# Recognition of a phosphopantetheine-binding protein by a helical minibinder

The target, a phosphopantetheine-binding protein from Gammaproteobacteria, or possibly one domain of it: MISKEKLLEIWKDALQENEVDLDKTLFDQGMDSIKVIDISEAIFKLTGIRLEWENFNITSSFNETYELLSSKFASA

The starting 70-residue minibinder: SKAALAAFEKKVREVAKQKETPEEVDNFFKKAIKIFMQESAAKGVSLEERKREADMLQKMYNEIMRAALQ

A model of the two together, with the target as the first chain:
Amino acid sequence: MISKEKLLEIWKDALQENEVDLDKTLFDQGMDSIKVIDISEAIFKLTGIRLEWENFNITSSFNETYELLSSKFASA
Amino acid sequence: SKAALAAFEKKVREVAKQKETPEEVDNFFKKAIKIFMQESAAKGVSLEERKREADMLQKMYNEIMRAALQ
Repeated sequence: MISKEKLLEIWKDALQENEVDLDKTLFDQGMDSIKVIDISEAIFKLTGIRLEWENFNITSSFNETYELLSSKFASA
Repeated sequence: SKAALAAFEKKVREVAKQKETPEEVDNFFKKAIKIFMQESAAKGVSLEERKREADMLQKMYNEIMRAALQ
């Protein structure tokens, strides 16, 4: 299981930022499709879990994304 | 949009080479395309231009999957 703190580290690394607003949209903080690809690959390498992106939205916040991912991990 | 699509294509082709099975390529590509289209919409790219982007991405997907299945 991946912790919120570990996931945030992956996010910070992809955005190359020391600080990420957990409630602003990812798009407003510089997220793009290329960075999302890097994050997805990093999560898969760490956990072996393939993310289901059906409900992912670049206009969502980090907290909203974490809640979605947490529900997927709990169900698995 | 042309520059963004070109950068995205380069990245996707690079990552697709790291996949071991056609299923892995398919799953990766479908997700990547979805996120690109979300980004394009969030940037305010016109519907007409987004349709062109989708058409080009579909052609790239077909090309990549044809190669992966061979």

The site on the target has two main parts. A helix presents Ser33, the hydrophobic Ile34, Val36 and Ile37, and the acidic Asp38 and Glu41. Beside it, a loop from Arg50 to Thr59 offers backbone groups and the aromatic Trp53 and Phe56. The binder meets this surface with its first two helices and the loop between them.

All structures and binding effects here are computed, and none of these binders has been made or assayed. Each step is compared with the working design, the best variant up to that point.

## Step 1: Lys17→Ala + Lys31→Phe + Ala42→Leu

In the binder, Lys17 has no lasting target contact, Lys31 lies near the target's Arg50, and Ala42 touches the target's Phe27. Relative to the start, Lys17→Ala + Lys31→Phe + Ala42→Leu makes the predicted interaction much stronger. This becomes the working design.

Phe31 meets the target's Ser40, Glu52 and Phe56, Leu42 retains the contact with target Phe27, and Ala17 remains uninvolved. Less charge repulsion and more buried nonpolar surface are plausible causes, but no single mutation can be credited.

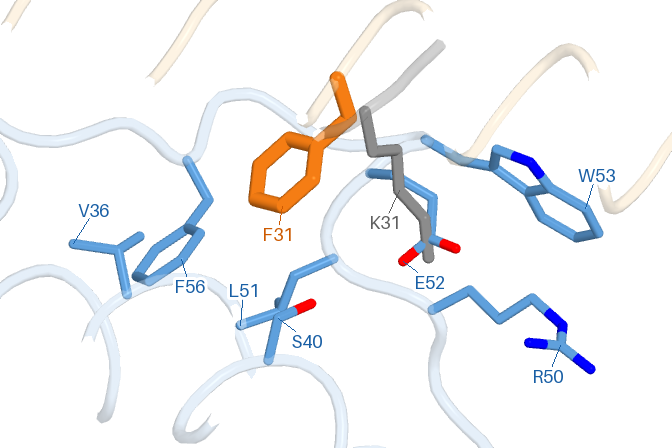
Lys31→Phe, with the old side chain in gray, the new in orange, and target residues including Ser40, Arg50 and Phe56 in blue. In every panel, a dashed line is a polar contact in that particular model; the description keeps to bonds found in a majority of the models.

## Step 2: Phe31→Leu

Leucine replaces the ring lying against the target's Ser40, Glu52 and Phe56. Per the model, Phe31→Leu probably does not alter affinity, and Phe31 stays. Leu31 touches the target's Trp53 and Phe56, suggesting that a sizeable aliphatic group can stand in for an aromatic one.

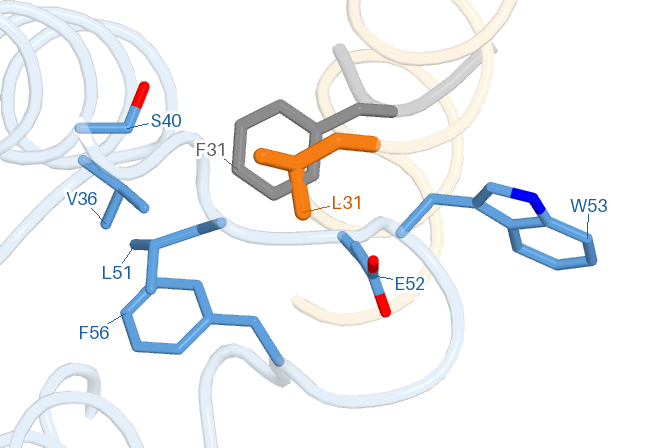
Phe31→Leu beside target Ser40, Glu52, Trp53 and Phe56.

## Step 3: Ala32→Leu

Ala32, on binder helix 2, only grazes the target's Ile37. With Ala32→Leu, the modelled complex seems much more loosely bound, so alanine remains. Leu32 makes fuller contact with that isoleucine, but its bulk may disturb the seating of the helix.

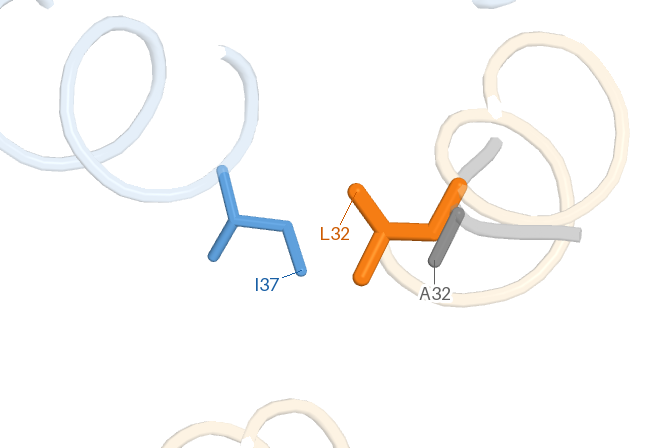
Ala32→Leu beside target Ile37.

## Step 4: Phe28→Arg

One turn earlier, binder Phe28 rests against the target's Ile37. Relative to the working design, Phe28→Arg makes the predicted interaction much weaker, and it is not kept.

Arg28 forms a salt bridge with the target's Glu41 but approaches its positively charged Arg50, while binder Lys19 loses its own bridge to that glutamate. Exchanging one ion pair for another apparently cannot repay the lost hydrophobic contact.

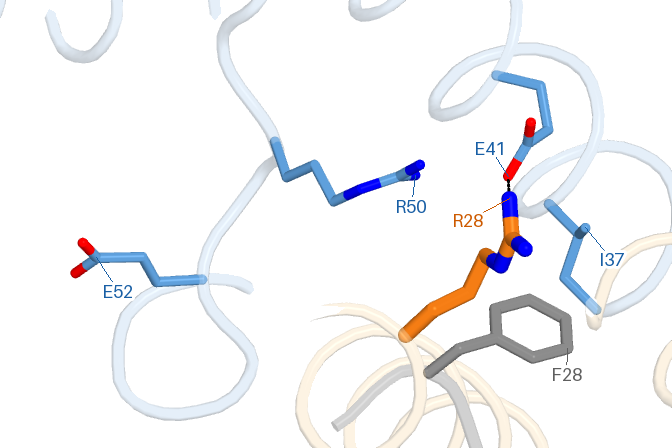
Phe28→Arg with target Ile37, Glu41, Arg50 and Glu52.

## Step 5: Phe8→Ile

Phe8, on binder helix 1, contacts the target's Ser33 and Ile37. Per the model, Phe8→Ile probably boosts affinity, and it enters the working design.

Ile8 only brushes the target's Ser33, Ile34 and Ile37. However, binder Lys11, Lys30 and Phe31 gain contacts with target Ile37, Trp53 and Val36, respectively. The smaller side chain may let the rest of the interface settle closer.

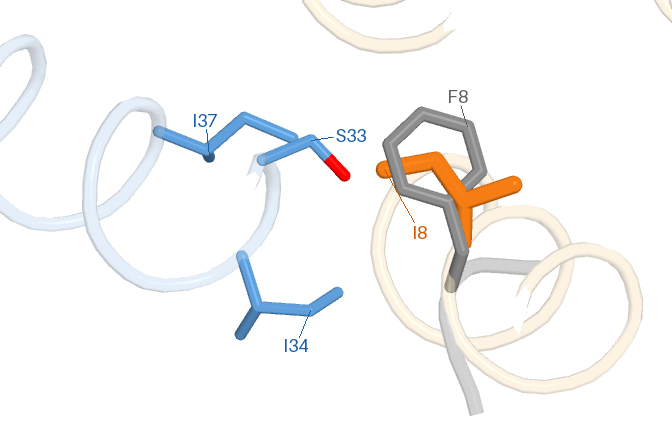
Phe8→Ile beside target Ser33, Ile34 and Ile37.

## Step 6: Ala7→Val

The neighboring binder residue, Ala7, lightly touches the target's Ile34. With Ala7→Val, the modelled complex seems more loosely bound, and Ala7 stays.

Val7 now sits against target Ile34, but binder Lys11 loses that contact, and binder Val15 and Lys19 disengage from target Glu41. The local gain seems to come with an unfavorable shift of the binder.

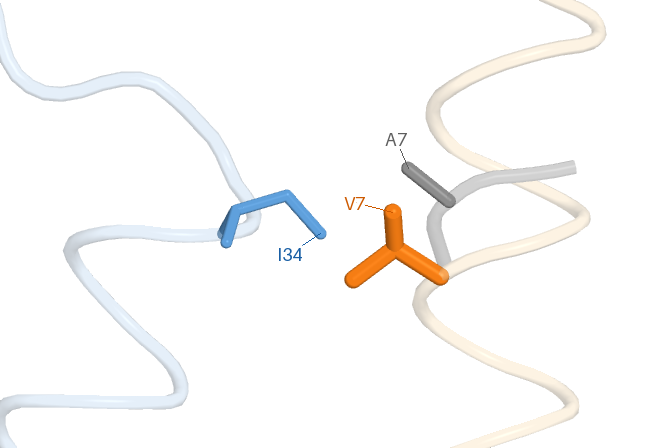
Ala7→Val beside target Ile34, with the old binder superimposed on the new pose.

## Step 7: Asn27→Ser

Asn27, on binder helix 2, skims the target's Trp53. Relative to the working design, Asn27→Ser makes the predicted interaction neither stronger nor weaker, so asparagine is retained. Ser27 has only glancing contact with the target's Glu52 and Trp53, consistent with a position that contributes little.

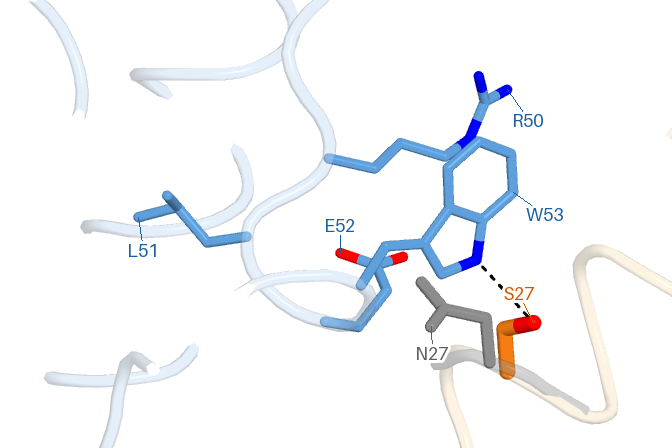
Asn27→Ser beside the target loop from Arg50 to Trp53.

## Step 8: Lys19→Ala

Lys19, in the binder's connecting loop, forms a salt bridge with the target's Glu41 while lying near its Arg50. Per the model, Lys19→Ala probably lowers affinity, and it is set aside.

Ala19 makes no persistent target contact, and binder Val15 also parts from target Glu41. The bridge appears to be worth more than any relief from repulsion by the arginine.

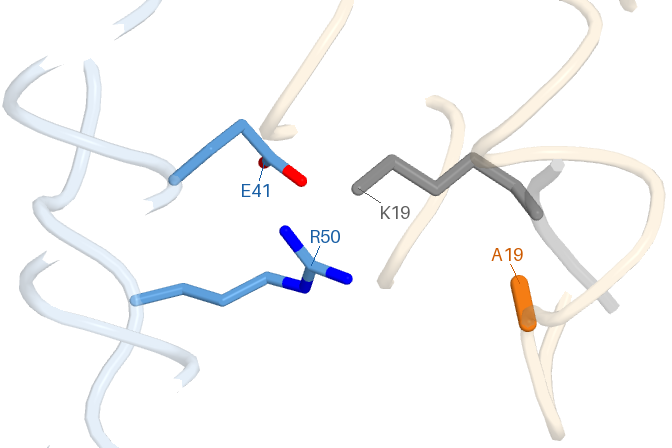
Lys19→Ala with target Glu41 and Arg50.

## Step 9: Lys19→Ser

A small polar residue now replaces the same lysine, the partner of target Glu41. With Lys19→Ser, the modelled complex seems much more loosely bound, and Lys19 stays.

Ser19 likewise fails to engage the target. Loss of the bridge is again the likely cause, even though binder Lys11 now pairs with target Glu41. The contacts do not explain why serine fares worse than alanine.

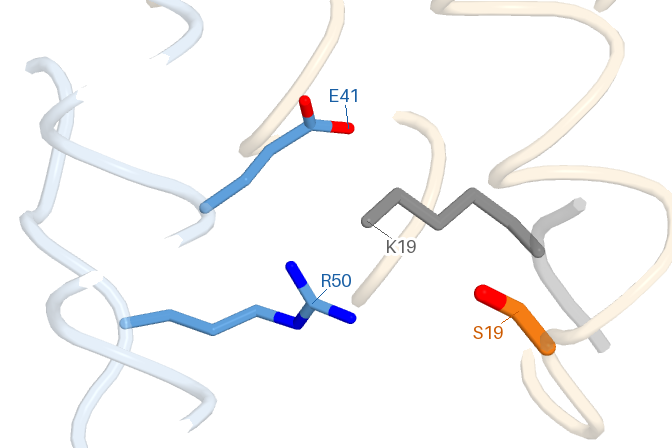
Lys19→Ser with target Glu41 and Arg50.

## Step 10: Glu39→Lys

Binder Glu39 hydrogen-bonds to both the backbone and side chain of the target's Ser33, and touches its Phe27, Asp32 and Ile58. Relative to the working design, Glu39→Lys makes the predicted interaction much weaker, so glutamate remains.

Lys39 bonds to the backbone of target Met31 instead. A carboxylate can accept hydrogen bonds from the serine's amide and hydroxyl, whereas a charged lysine side chain only donates, which probably explains the loss.

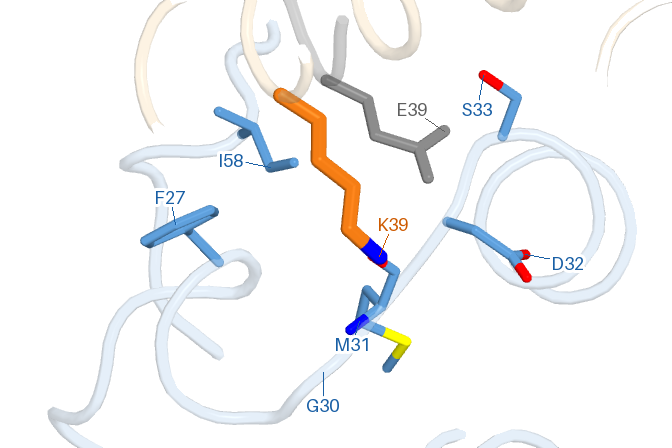
Glu39→Lys with target Phe27, Met31, Asp32, Ser33 and Ile58.

## Step 11: Ile35→Lys

Binder Ile35 spans both parts of the site, touching target Ser33, Val36, Asn57 and Ile58. Per the model, Ile35→Lys probably lowers affinity sharply, and it is not kept.

Lys35 still meets the target's Val36 and Asn57 and bonds to the backbone of its Phe56. That bond is unlikely to offset poorer packing and the cost of partly burying a charge.

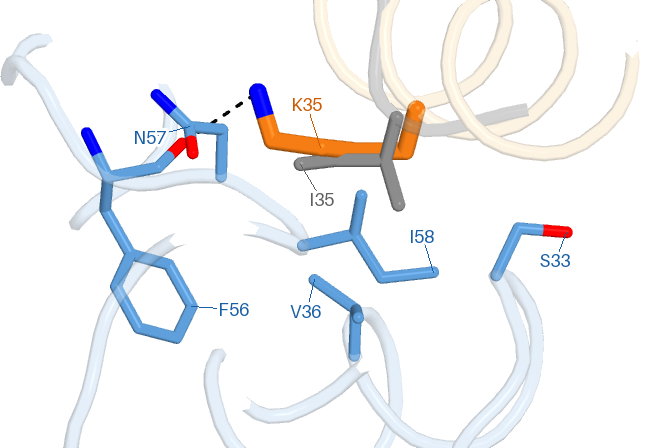
Ile35→Lys among target Ser33, Val36, Phe56, Asn57 and Ile58.

## Step 12: Phe29→Leu

Phe29, on binder helix 2, has no lasting contact with the target. With Phe29→Leu, the modelled complex seems more tightly bound, and the mutation is carried forward.

Leu29 does not engage the target either. Elsewhere, binder Ile8 meets target Ser33, while target Arg50 gains a contact with binder Lys19 and a salt bridge with binder Glu24. The effect is presumably indirect, perhaps through repacking of the binder's helices.

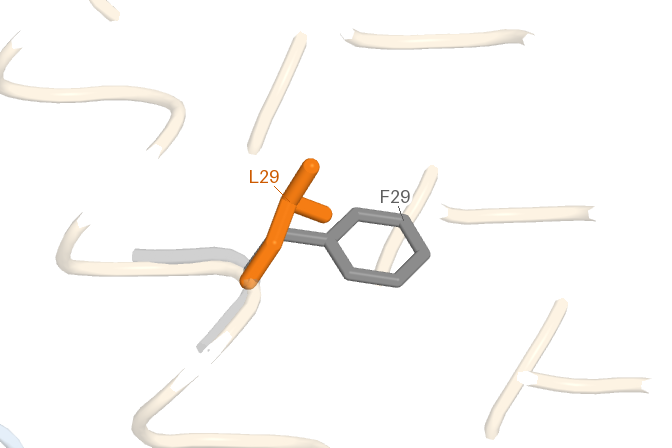
Phe29→Leu, with no target residue near enough to be drawn.

## Step 13: Lys19→Arg

Binder Lys19 now both pairs with target Glu41 and lies against target Arg50. Relative to the working design, Lys19→Arg leaves the predicted interaction about as strong, and lysine stays. Arg19 reproduces these contacts, suggesting that the position needs positive charge and reach, which alanine and serine lack.

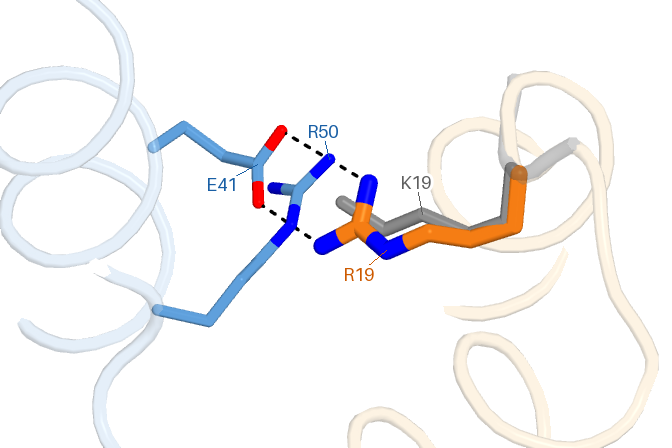
Lys19→Arg with target Glu41 and Arg50.

## Step 14: Phe31→Val

Binder Phe31 is by now nestled among the target's Val36, Ser40, Leu51, Trp53 and Phe56. Per the model, Phe31→Val probably lowers affinity greatly, so the ring is retained. Val31 reaches only target Trp53. Unlike leucine, valine seems too short to fill this largely hydrophobic pocket.

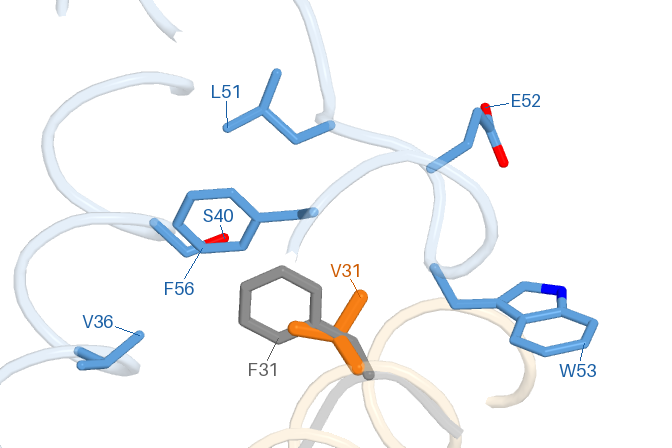
Phe31→Val among target Val36, Ser40, Leu51, Trp53 and Phe56.

## Step 15: Ala32→Leu

This mutation recurs in a binder carrying Ile8 and Leu29, where Ala32 rests against the target's Ile37. With Ala32→Leu, the modelled complex seems more loosely bound, and alanine stays.

Leu32 touches the same isoleucine, but binder Asn27 loses hydrogen bonds to the backbone of target Leu51 and Trp53. A penalty in both backgrounds suggests that space here is limited.

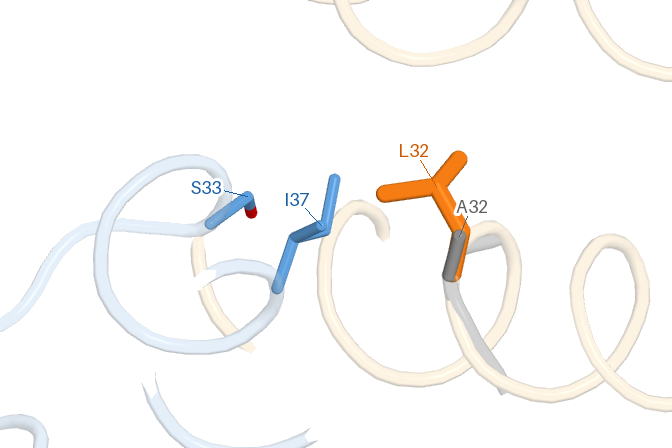
Ala32→Leu beside target Ser33 and Ile37.

## Step 16: Asn27→Phe

Phenylalanine replaces the binder asparagine that bonds to the backbone of target Leu51 and Trp53. Relative to the working design, Asn27→Phe makes the predicted interaction neither stronger nor weaker, and it is not adopted.

The new ring lies against the target's Arg50 and Glu52, perhaps compensating for the lost hydrogen bonds. As with serine, the position appears tolerant.

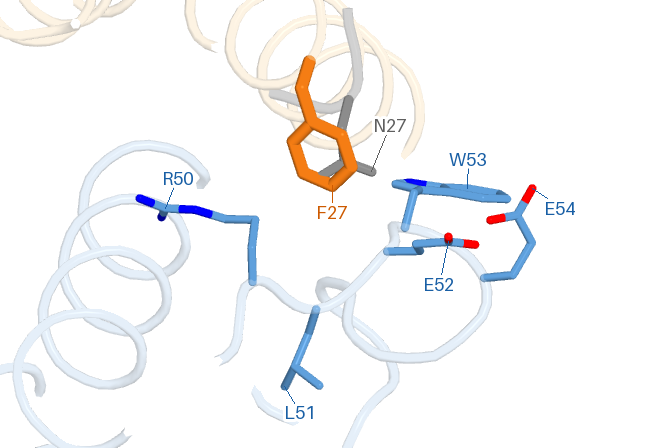
Binder Asn27→Phe beside the target loop from Arg50 to Glu54.

## The resulting design

The best design overall: SKAALAAIEKKVREVAAQKETPEEVDNFLKFAIKIFMQESALKGVSLEERKREADMLQKMYNEIMRAALQ

It carries Phe8→Ile + Lys17→Ala + Phe29→Leu + Lys31→Phe + Ala42→Leu. It is predicted to bind far better than the start, and its interface is modelled with confidence.

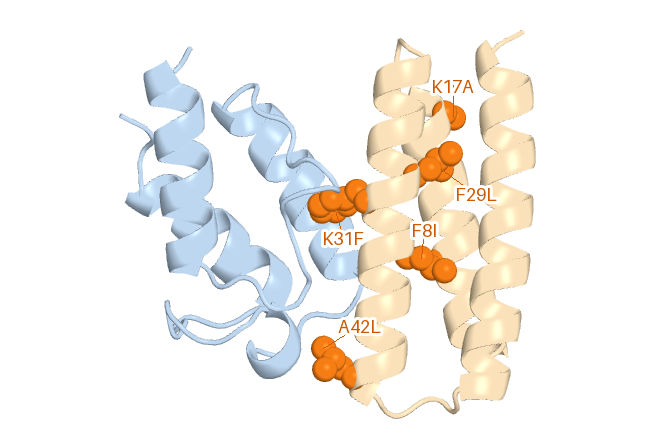
The whole final complex, with the target in pale blue, the binder in pale orange, and side chains that differ from the start as orange spheres.

## What the target asks of a binder

The predictions favor a hydrophobic face on binder helix 2: Phe28 against target Ile37, phenylalanine or leucine at position 31 beside target Trp53 and Phe56, and Ile35 between the target's helix and loop. Binder Leu42 extends this face to target Phe27, although its separate contribution is unknown.

They also favor specific polar partners around that face: binder Glu39 to accept hydrogen bonds from target Ser33, and lysine or arginine at binder position 19 to pair with target Glu41. Elsewhere in the binder, Ile8 and Leu29 are preferred to phenylalanine, and position 27 accepts varied side chains.

The binder changes they disfavor are positive charges at positions 28, 35 and 39, short side chains at 19 and 31, and added bulk at 7 and 32, even where the substitution creates a new contact of its own.